# Designing a minibinder against a PemK/MazF family toxin

The binder covers a patch of strands and loops on a type II toxin-antitoxin PemK/MazF family toxin from Hyphomicrobiales, where hydrophobic side chains lie among basic residues and exposed backbone. All structures and binding effects here are model predictions, not experimental findings.

Target: MRRGDLVIVSAKGDYGKPRPAVVIQNDRLEDWVESLTVCFLTTDLTTGRNLRVDVEPNSGNGLHGKSQVQIEKIMTFPKDKARGPVGRLSSDQMRAVDRGLLLLLDLLPPIEIPRVP

Starting binder, 68 residues in three helices: SLEETRKFVEEALAALDAEGLDFEQVDMMISMLENALERGLAPSEEDAEEDKLMTREFKKWLKEKRAQ

The two are predicted to dock like this:
Amino acid sequence: MRRGDLVIVSAKGDYGKPRPAVVIQNDRLEDWVESLTVCFLTTDLTTGRNLRVDVEPNSGNGLHGKSQVQIEKIMTFPKDKARGPVGRLSSDQMRAVDRGLLLLLDLLPPIEIPRVP
Amino acid sequence: SLEETRKFVEEALAALDAEGLDFEQVDMMISMLENALERGLAPSEEDAEEDKLMTREFKKWLKEKRAQ
């Protein structure tokens, strides 16, 4: 499983129901960690306060309809609680996810405002 | 393995029955699995058989629950 891959997750507790997710973990960590870090996808579309990245269906992702990546739903599970890959997000979709994650985690650099006398 | 994946599916379906039915998410996962099988995304024949098992079980569950 690699970054940008779509997987199906089912973990006991609040995440027992099977849910689609996108892998956001750095691929270089594959041999160093026994866990997988993902963001969930949903078809319960919303606007406004939640950090969401719109994803349109295409041949690469196999989605049935418009979905959203839930950026604020970063979750880490044992690798055996996921199955896949069952698709991938496009490079453009992953760039949007990357920016959402940077915003969520306060990792965007400050906006530089030029000083003009 | 196929046995581990059968257990994965059994537990996932039990959670759907216990925590609330979500037909649209199950439909989405079936669509993703079928696309993966059509495109041959599985790394091995065993992984492809696991994807087929999951697809069949999710479809069976969905059909049974929609009939209720």
């Amino acid at each position: 499983m690699r970054r940008g891959d779509l997987v199906i997750v089912s973990a006991k507790g609040d995440y027992g129901k099977p849910r689609p997710a996108v892998v956001i973990q750095n691929d270089r960590l594959e041999d160093w960690v026994e866990s997988l870090t993902v963001c969930f996808l949903t078809t319960d579309l919303t606007t406004g306060r939640n950090l969401r990245v719109d994803v349109e269906p295409n041949s690469g992702n196999g989605l049935h309809g418009k979905s959203q990546v839930q950026i604020e739903k970063i979750m880490t599970f044992p690798k055996d609680k996921a199955r896949g890959p069952v698709g991938r997000l496009s490079s453009d979709q992953m760039r949007a996810v990357d920016r959402g994650l940077l915003l969520l985690l306060d990792l965007l650099p400050p906006i530089e405002i030029p000083r003009v006398p | 393995s196929l046995e581990e994946t059968r257990k994965f599916v059994e537990e996932a379906l039990a959670a759907l029955d216990a925590e609330g039915l979500d037909f649209e998410q199950v439909d989405m996962m079936i669509s993703m699995l079928e696309n993966a099988l059509e495109r041959g995304l599985a790394p091995s024949e065993e992984d492809a058989e696991e994807d087929k098992l999951m697809t069949r079980e999710f479809k069976k569950w969905l059909k049974e629950k929609r009939a209720q």

Mutations are always in the binder. Each variant is compared with the parent sequence, the best design up to that point.

## Variant 1

Q: Is predicted binding lower or higher after Thr5Ser/Leu16Tyr?

A: Much lower, so the parent stays. In helix 1, Ser5 loses the hydrogen bond that threonine makes to target Arg83. Tyr16 keeps leucine's contacts with target Lys17 and Pro18 and adds a hydrogen bond to the Pro18 backbone, but binder Phe58 leaves that proline. The larger ring may crowd the site, though either mutation could be responsible.

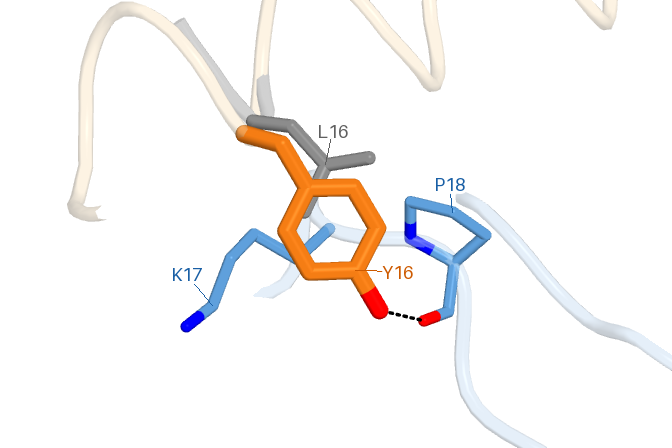
Leu16Tyr beside target Lys17 and Pro18, with the old side chain gray, the new one orange and target residues blue. The close-ups each come from a single predicted structure, whose polar contacts are dashed; a bond that most other predictions lack is treated as absent in the text.

## Variant 2

Q: What is the expected binding outcome of Glu11Lys/Phe58Leu?

A: Probably diminished binding, and neither mutation is kept. Position 11 in helix 1 grazes target Lys12, so lysine brings two positive charges together. In helix 3, Leu58 loses the phenyl ring's contact with target Pro18. Repulsion and lost packing may both contribute.

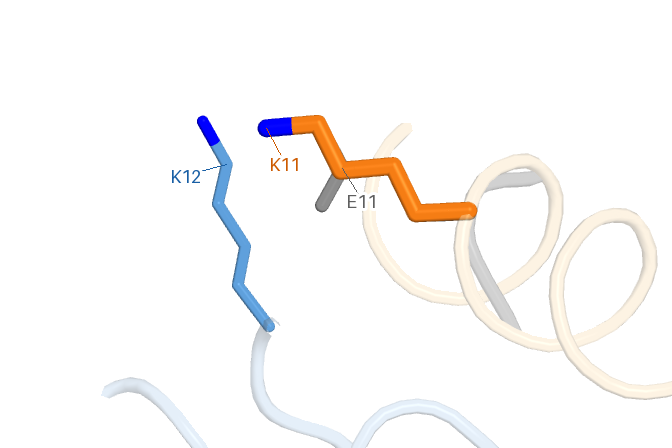
Glu11Lys near target Lys12.

## Variant 3

Q: Judge the Phe8Trp/Gln25Glu variant: does predicted binding drop?

A: No, it climbs, and this becomes the parent sequence. In helix 1, Trp8 keeps phenylalanine's contacts with target Ile8, Ser10, Lys81 and Arg83, reaches Val9, and hydrogen-bonds to the Lys81 backbone. Its larger ring and NH donor plausibly explain the gain, although it is not tested alone. Position 25 in helix 2 only skims the target before and after, and binder Glu4 loses a backbone hydrogen bond to target Arg83.

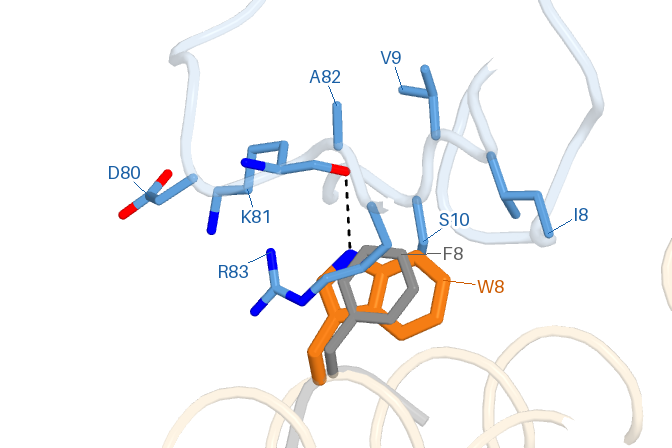
Phe8Trp among target Ile8, Val9, Ser10, Lys81 and Arg83.

## Variant 4

Q: How would Trp8Met/Glu19Asn change the binder's engagement with the target?

A: It is predicted to weaken sharply, so the parent stands. Met8 only brushes target Ser10 and Arg83, giving up the ring's broad packing and hydrogen bond. Asn19, in helix 1, largely withdraws from target Lys17. A new salt bridge from binder Glu50 to target Arg83 apparently cannot compensate.

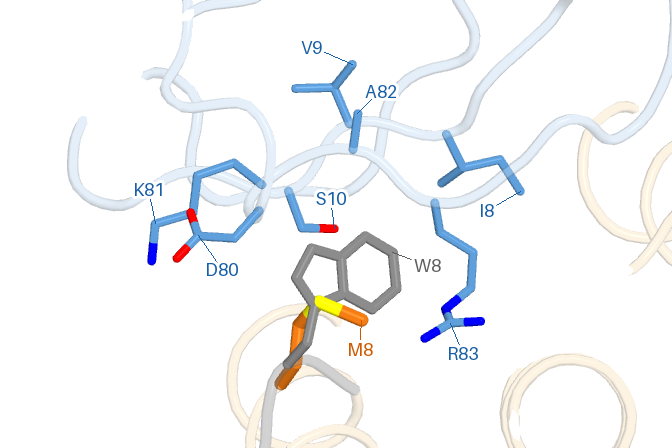
Trp8Met with target Ile8, Ser10, Lys81 and Arg83.

## Variant 5

Q: Is Glu4Gln/Leu33Val worth making?

A: Not for binding; essentially no change is expected, and the parent is retained. Gln4 in helix 1 regains the backbone hydrogen bond to target Arg83. The shorter Val33 in helix 2 still meets target Val86 but no longer reaches Ile8. These effects may be small or may cancel.

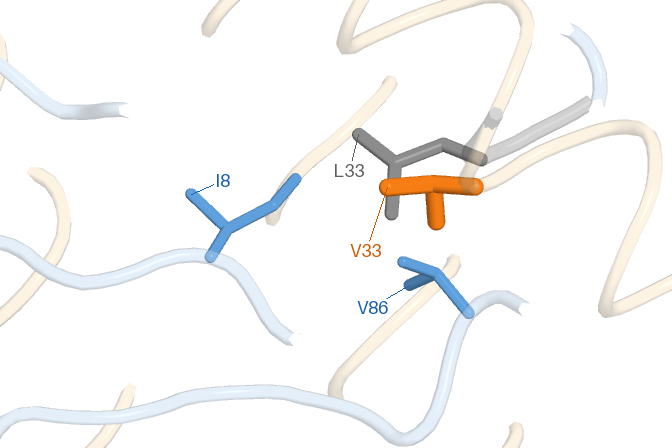
Leu33Val near target Ile8 and Val86.

## Variant 6

Q: Is predicted binding lower or higher after Leu16Thr/Asp22Glu?

A: Lower, and both mutations are dropped. Shorter and more polar than leucine, Thr16 scarcely reaches target Lys17 and Pro18, a likely cost. In the loop after helix 1, Glu22 loses aspartate's faint contact with Lys17. Binder Thr5 also loses its hydrogen bond to target Arg83.

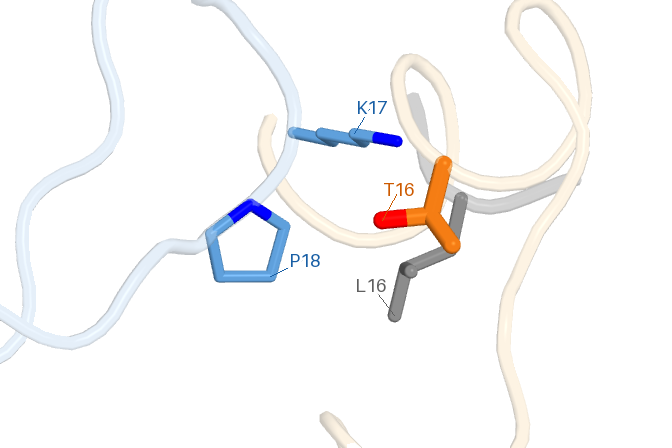
Leu16Thr beside target Lys17 and Pro18.

## Variant 7

Q: What is the expected binding outcome of Gly20Tyr/Met29Ile?

A: Probably unchanged binding, so the parent stays. Loop residue Tyr20 finds no lasting contact, where glycine grazes target Lys17. In helix 2, Ile29 keeps target Ile8 and Pro18 but loses Arg19 and Pro20. Binder Met32 now reaches Ile8 as Leu33 leaves it, suggesting that this hydrophobic cluster can repack.

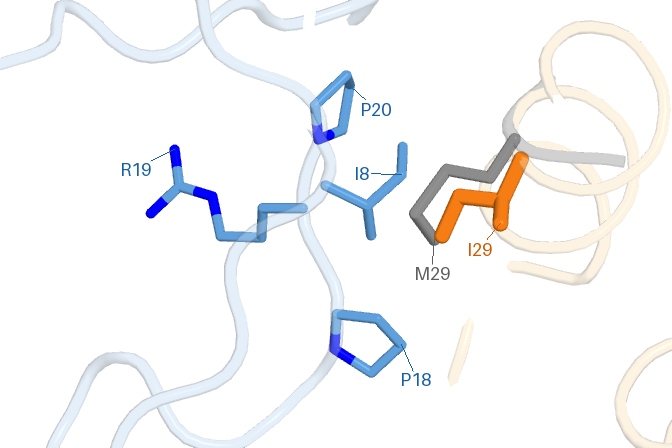
Met29Ile with target Ile8, Pro18, Arg19 and Pro20.

## Variant 8

Q: Judge the Glu4Trp/Met54Tyr variant: does predicted binding drop?

A: Yes, steeply, and it is discarded. In the parent, Glu4 brushes target Arg83 and Met54, in helix 3, packs against it. Two bulky rings might crowd that arginine, but the variant has no reliable bound structure to show this.

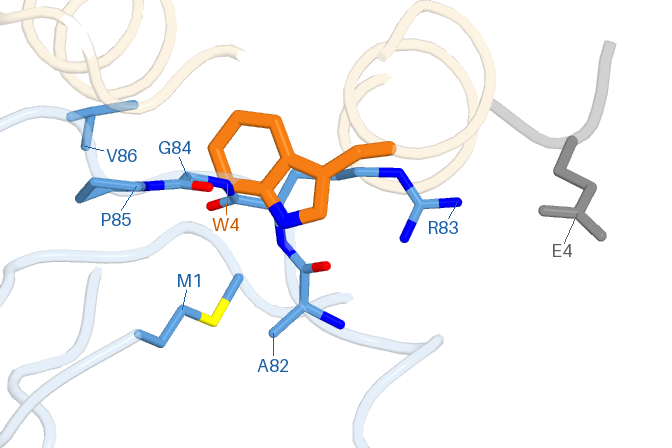
Glu4Trp laid onto the parent's pose, near target Arg83, Gly84 and Pro85.

## Variant 9

Q: How would Asn35Lys/Leu41Glu change engagement with the target?

A: A large weakening is predicted, so the parent remains. Asn35 in helix 2 hydrogen-bonds to the target's Ser59 backbone and rests on Gly62, a fit that long lysine may not reproduce. Glu41 puts charge in a binder loop where leucine skims target Pro85, Val86 and Gly87. The variant's placement is uncertain, so both explanations are tentative.

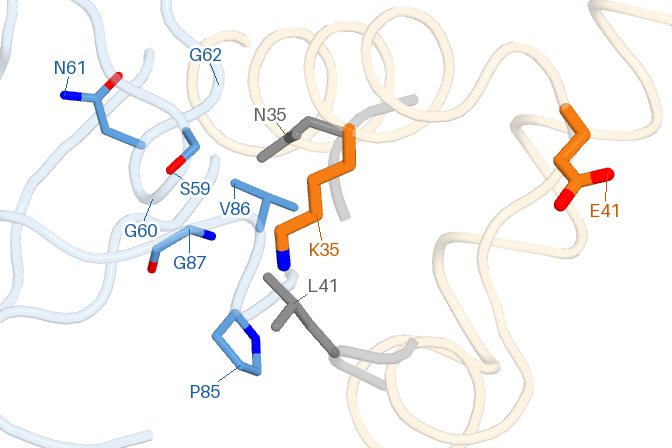
Asn35Lys/Leu41Glu laid onto the parent's pose, with target Ser59 to Gly62 and Pro85 to Gly87.

## Variant 10

Q: Is Trp8Gln/Ser31Ile worth making?

A: Probably not; predicted binding falls heavily, and the parent is kept. Gln8 lacks the ring that spans target Ile8 to Arg83. In helix 2, Ile31 lacks the hydroxyl that bonds to the target's Gly62 backbone beside His64. Either loss could matter, and no dependable pose emerges.

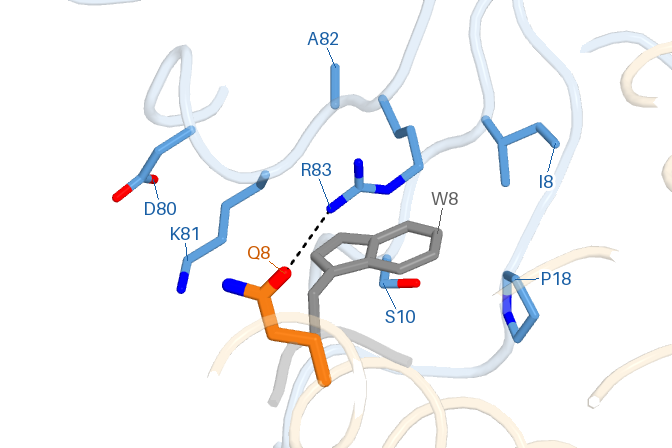
Trp8Gln with target Ile8, Ser10, Lys81 and Arg83.

## Variant 11

Q: Is predicted binding lower or higher after Glu25Arg/Asp27Asn?

A: Far lower, so neither is adopted. Both helix 2 positions touch only lightly in the parent, Glu25 near target Pro20 and Leu41 to Thr43, and Asp27 near His64. Arginine's bulk or the more positive charge may be unwelcome, but these faint contacts do not explain the fall, and the variant cannot be placed reliably.

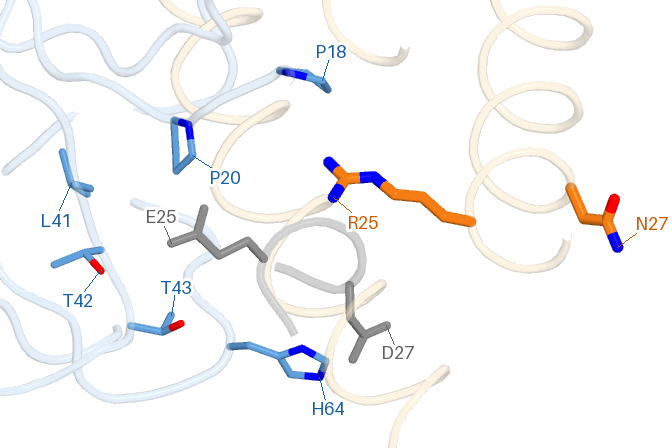
Glu25Arg/Asp27Asn laid onto the parent's pose, near target Pro20, Thr43 and His64.

## Variant 12

Q: What is the expected binding outcome of Trp8Phe/Leu16Glu?

A: Probably greatly diminished binding, leaving the parent in place. Phe8 touches the same target residues as tryptophan but cannot hydrogen-bond to the Lys81 backbone. Glu16 loses hold of target Lys17 and Pro18, although binder Leu21 moves onto them. Charge seems a poor substitute for leucine's packing, even beside a lysine, but the two costs cannot be separated.

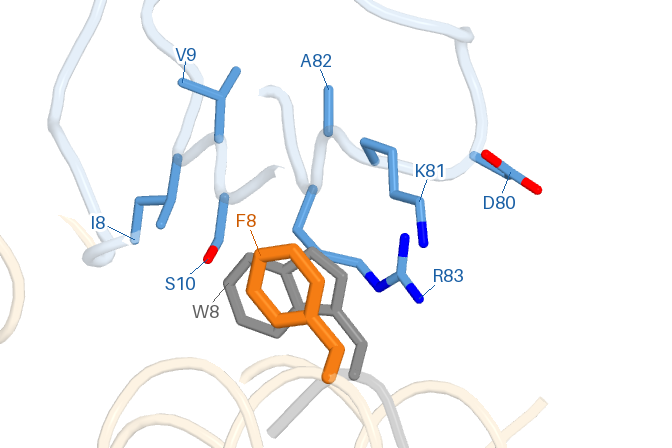
Trp8Phe among target Ile8, Val9, Ser10, Lys81 and Arg83.

## Variant 13

Q: Judge the Arg6Glu/Glu19Gly variant: does predicted binding drop?

A: No, it holds about steady, and the parent stays. Position 6 in helix 1 has no stable target contact with either charge. Gly19 gives up most of glutamate's packing on target Lys17. That contact seems dispensable, which points to Trp8Met as the likelier cause of the fall in variant 4.

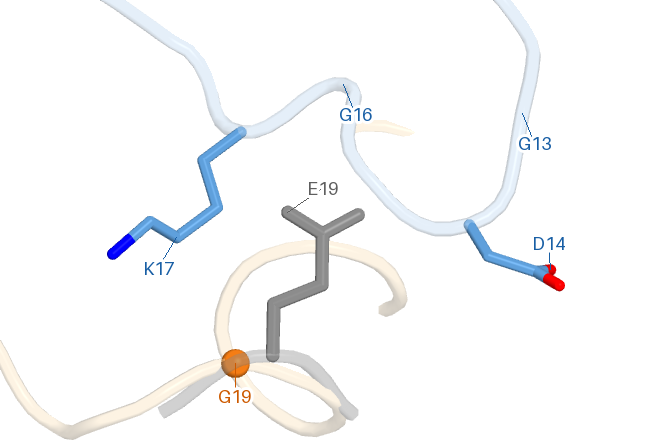
Glu19Gly near target Gly16 and Lys17.

## Variant 14

Q: How would Glu4Trp/Leu33Ile change engagement with the target?

A: It is predicted to weaken, so the variant is set aside. Trp4 merely grazes target Asp80 and Arg83, while Ile33 keeps Ile8 but loses Val86. Along helix 2, contacts with target Thr43, Pro20 and Ser59 lapse as others form with Gly62 and His64. The helix may sit less well, though the responsible mutation is unclear.

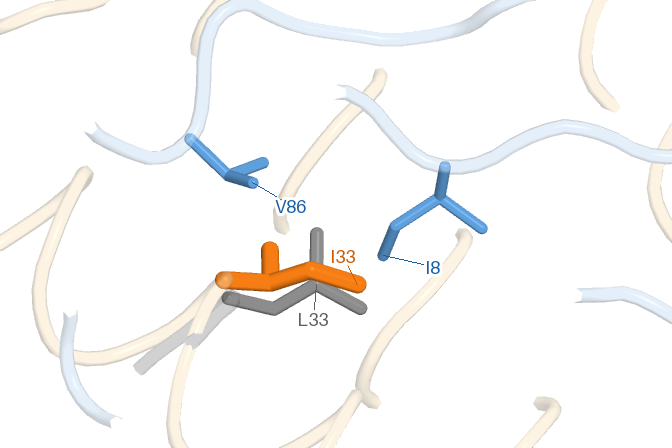
Leu33Ile near target Ile8 and Val86.

## Variant 15

Q: Is Leu21Glu/Asp51Phe worth making?

A: Probably, yes. A gain in binding is predicted, and this becomes the parent sequence. Where aspartate makes no lasting contact, Phe51 in helix 3 covers target Gly84, Pro85 and Val86, a nonpolar stretch suited to a ring. Binder Pro43 and Met54 also gain contacts, with target Pro85 and Ile8 respectively. Loop position 21 stays off the target, but its neighbor Asp22 forms a salt bridge with target Lys17, so both mutations may help.

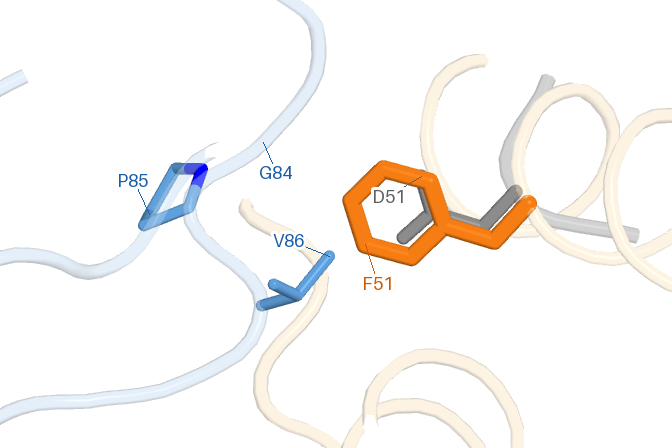
Asp51Phe with target Gly84, Pro85 and Val86.

## Variant 16

Q: Is predicted binding lower or higher after Met29Phe/Leu41Tyr?

A: Much lower, and the parent is retained. Flexible Met29 fits against target Ile8, Pro18, Arg19 and Pro20, where a rigid ring may be too large. Tyr41 adds bulk where leucine skims target Pro85 to Gly87. Without a trustworthy pose, crowding remains an inference.

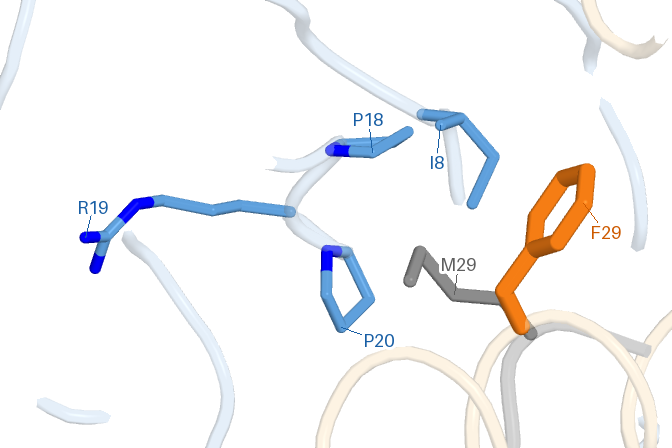
Met29Phe with target Ile8, Pro18, Arg19 and Pro20.

## What this target wants from a binder

The best design is variant 15, carrying Phe8Trp/Leu21Glu/Gln25Glu/Asp51Phe. Its interface is confidently modelled, and its predicted binding is far better than the starting binder's.

Final binder: SLEETRKWVEEALAALDAEGEDFEEVDMMISMLENALERGLAPSEEDAEEFKLMTREFKKWLKEKRAQ

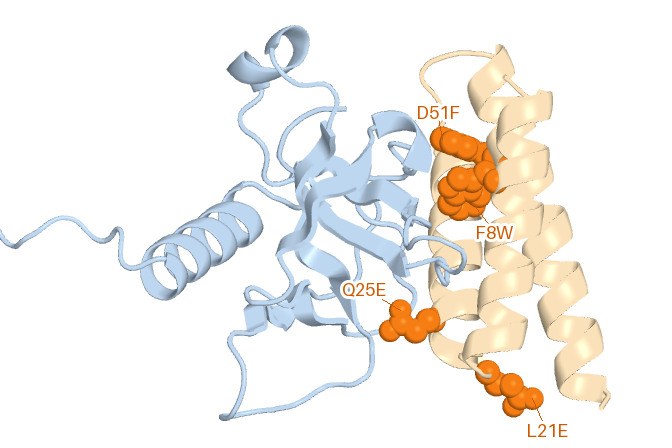
The final complex, with the target pale blue, the binder pale orange and side chains that differ from the start as orange spheres.

The predictions favor aromatic rings at two binder positions: Trp8, which packs between target Ile8 and Arg83 and bonds to the Lys81 backbone, and Phe51 over target Gly84 to Val86. Binder Leu16 and Phe58 supply nonpolar cover for target Pro18. Between them, the flexible or aliphatic side chains of binder Met28, Met29, Met32 and Leu33 meet target Leu6, Ile8, Pro20, Leu63 and Val86, with Ile29 and Val33 apparently tolerated.

Polar contacts complete the modelled interface. Binder Ser31 and Asn35 bond to the target backbone at Gly62 and Ser59, Thr5 to target Arg83, Asp22 to target Lys17, and Glu25 to the target's Thr43 backbone. Binder positions 6, 19 and 20 appear permissive.

The predictions disfavor variants that remove the ring at binder position 8, replace Leu16 or the hydrogen-bonding Ser31 and Asn35, add positive charge at 11 or 25, or put bulky rings at 4, 29, 41 or 54. Because every variant pairs two mutations, these position-by-position preferences remain inferences.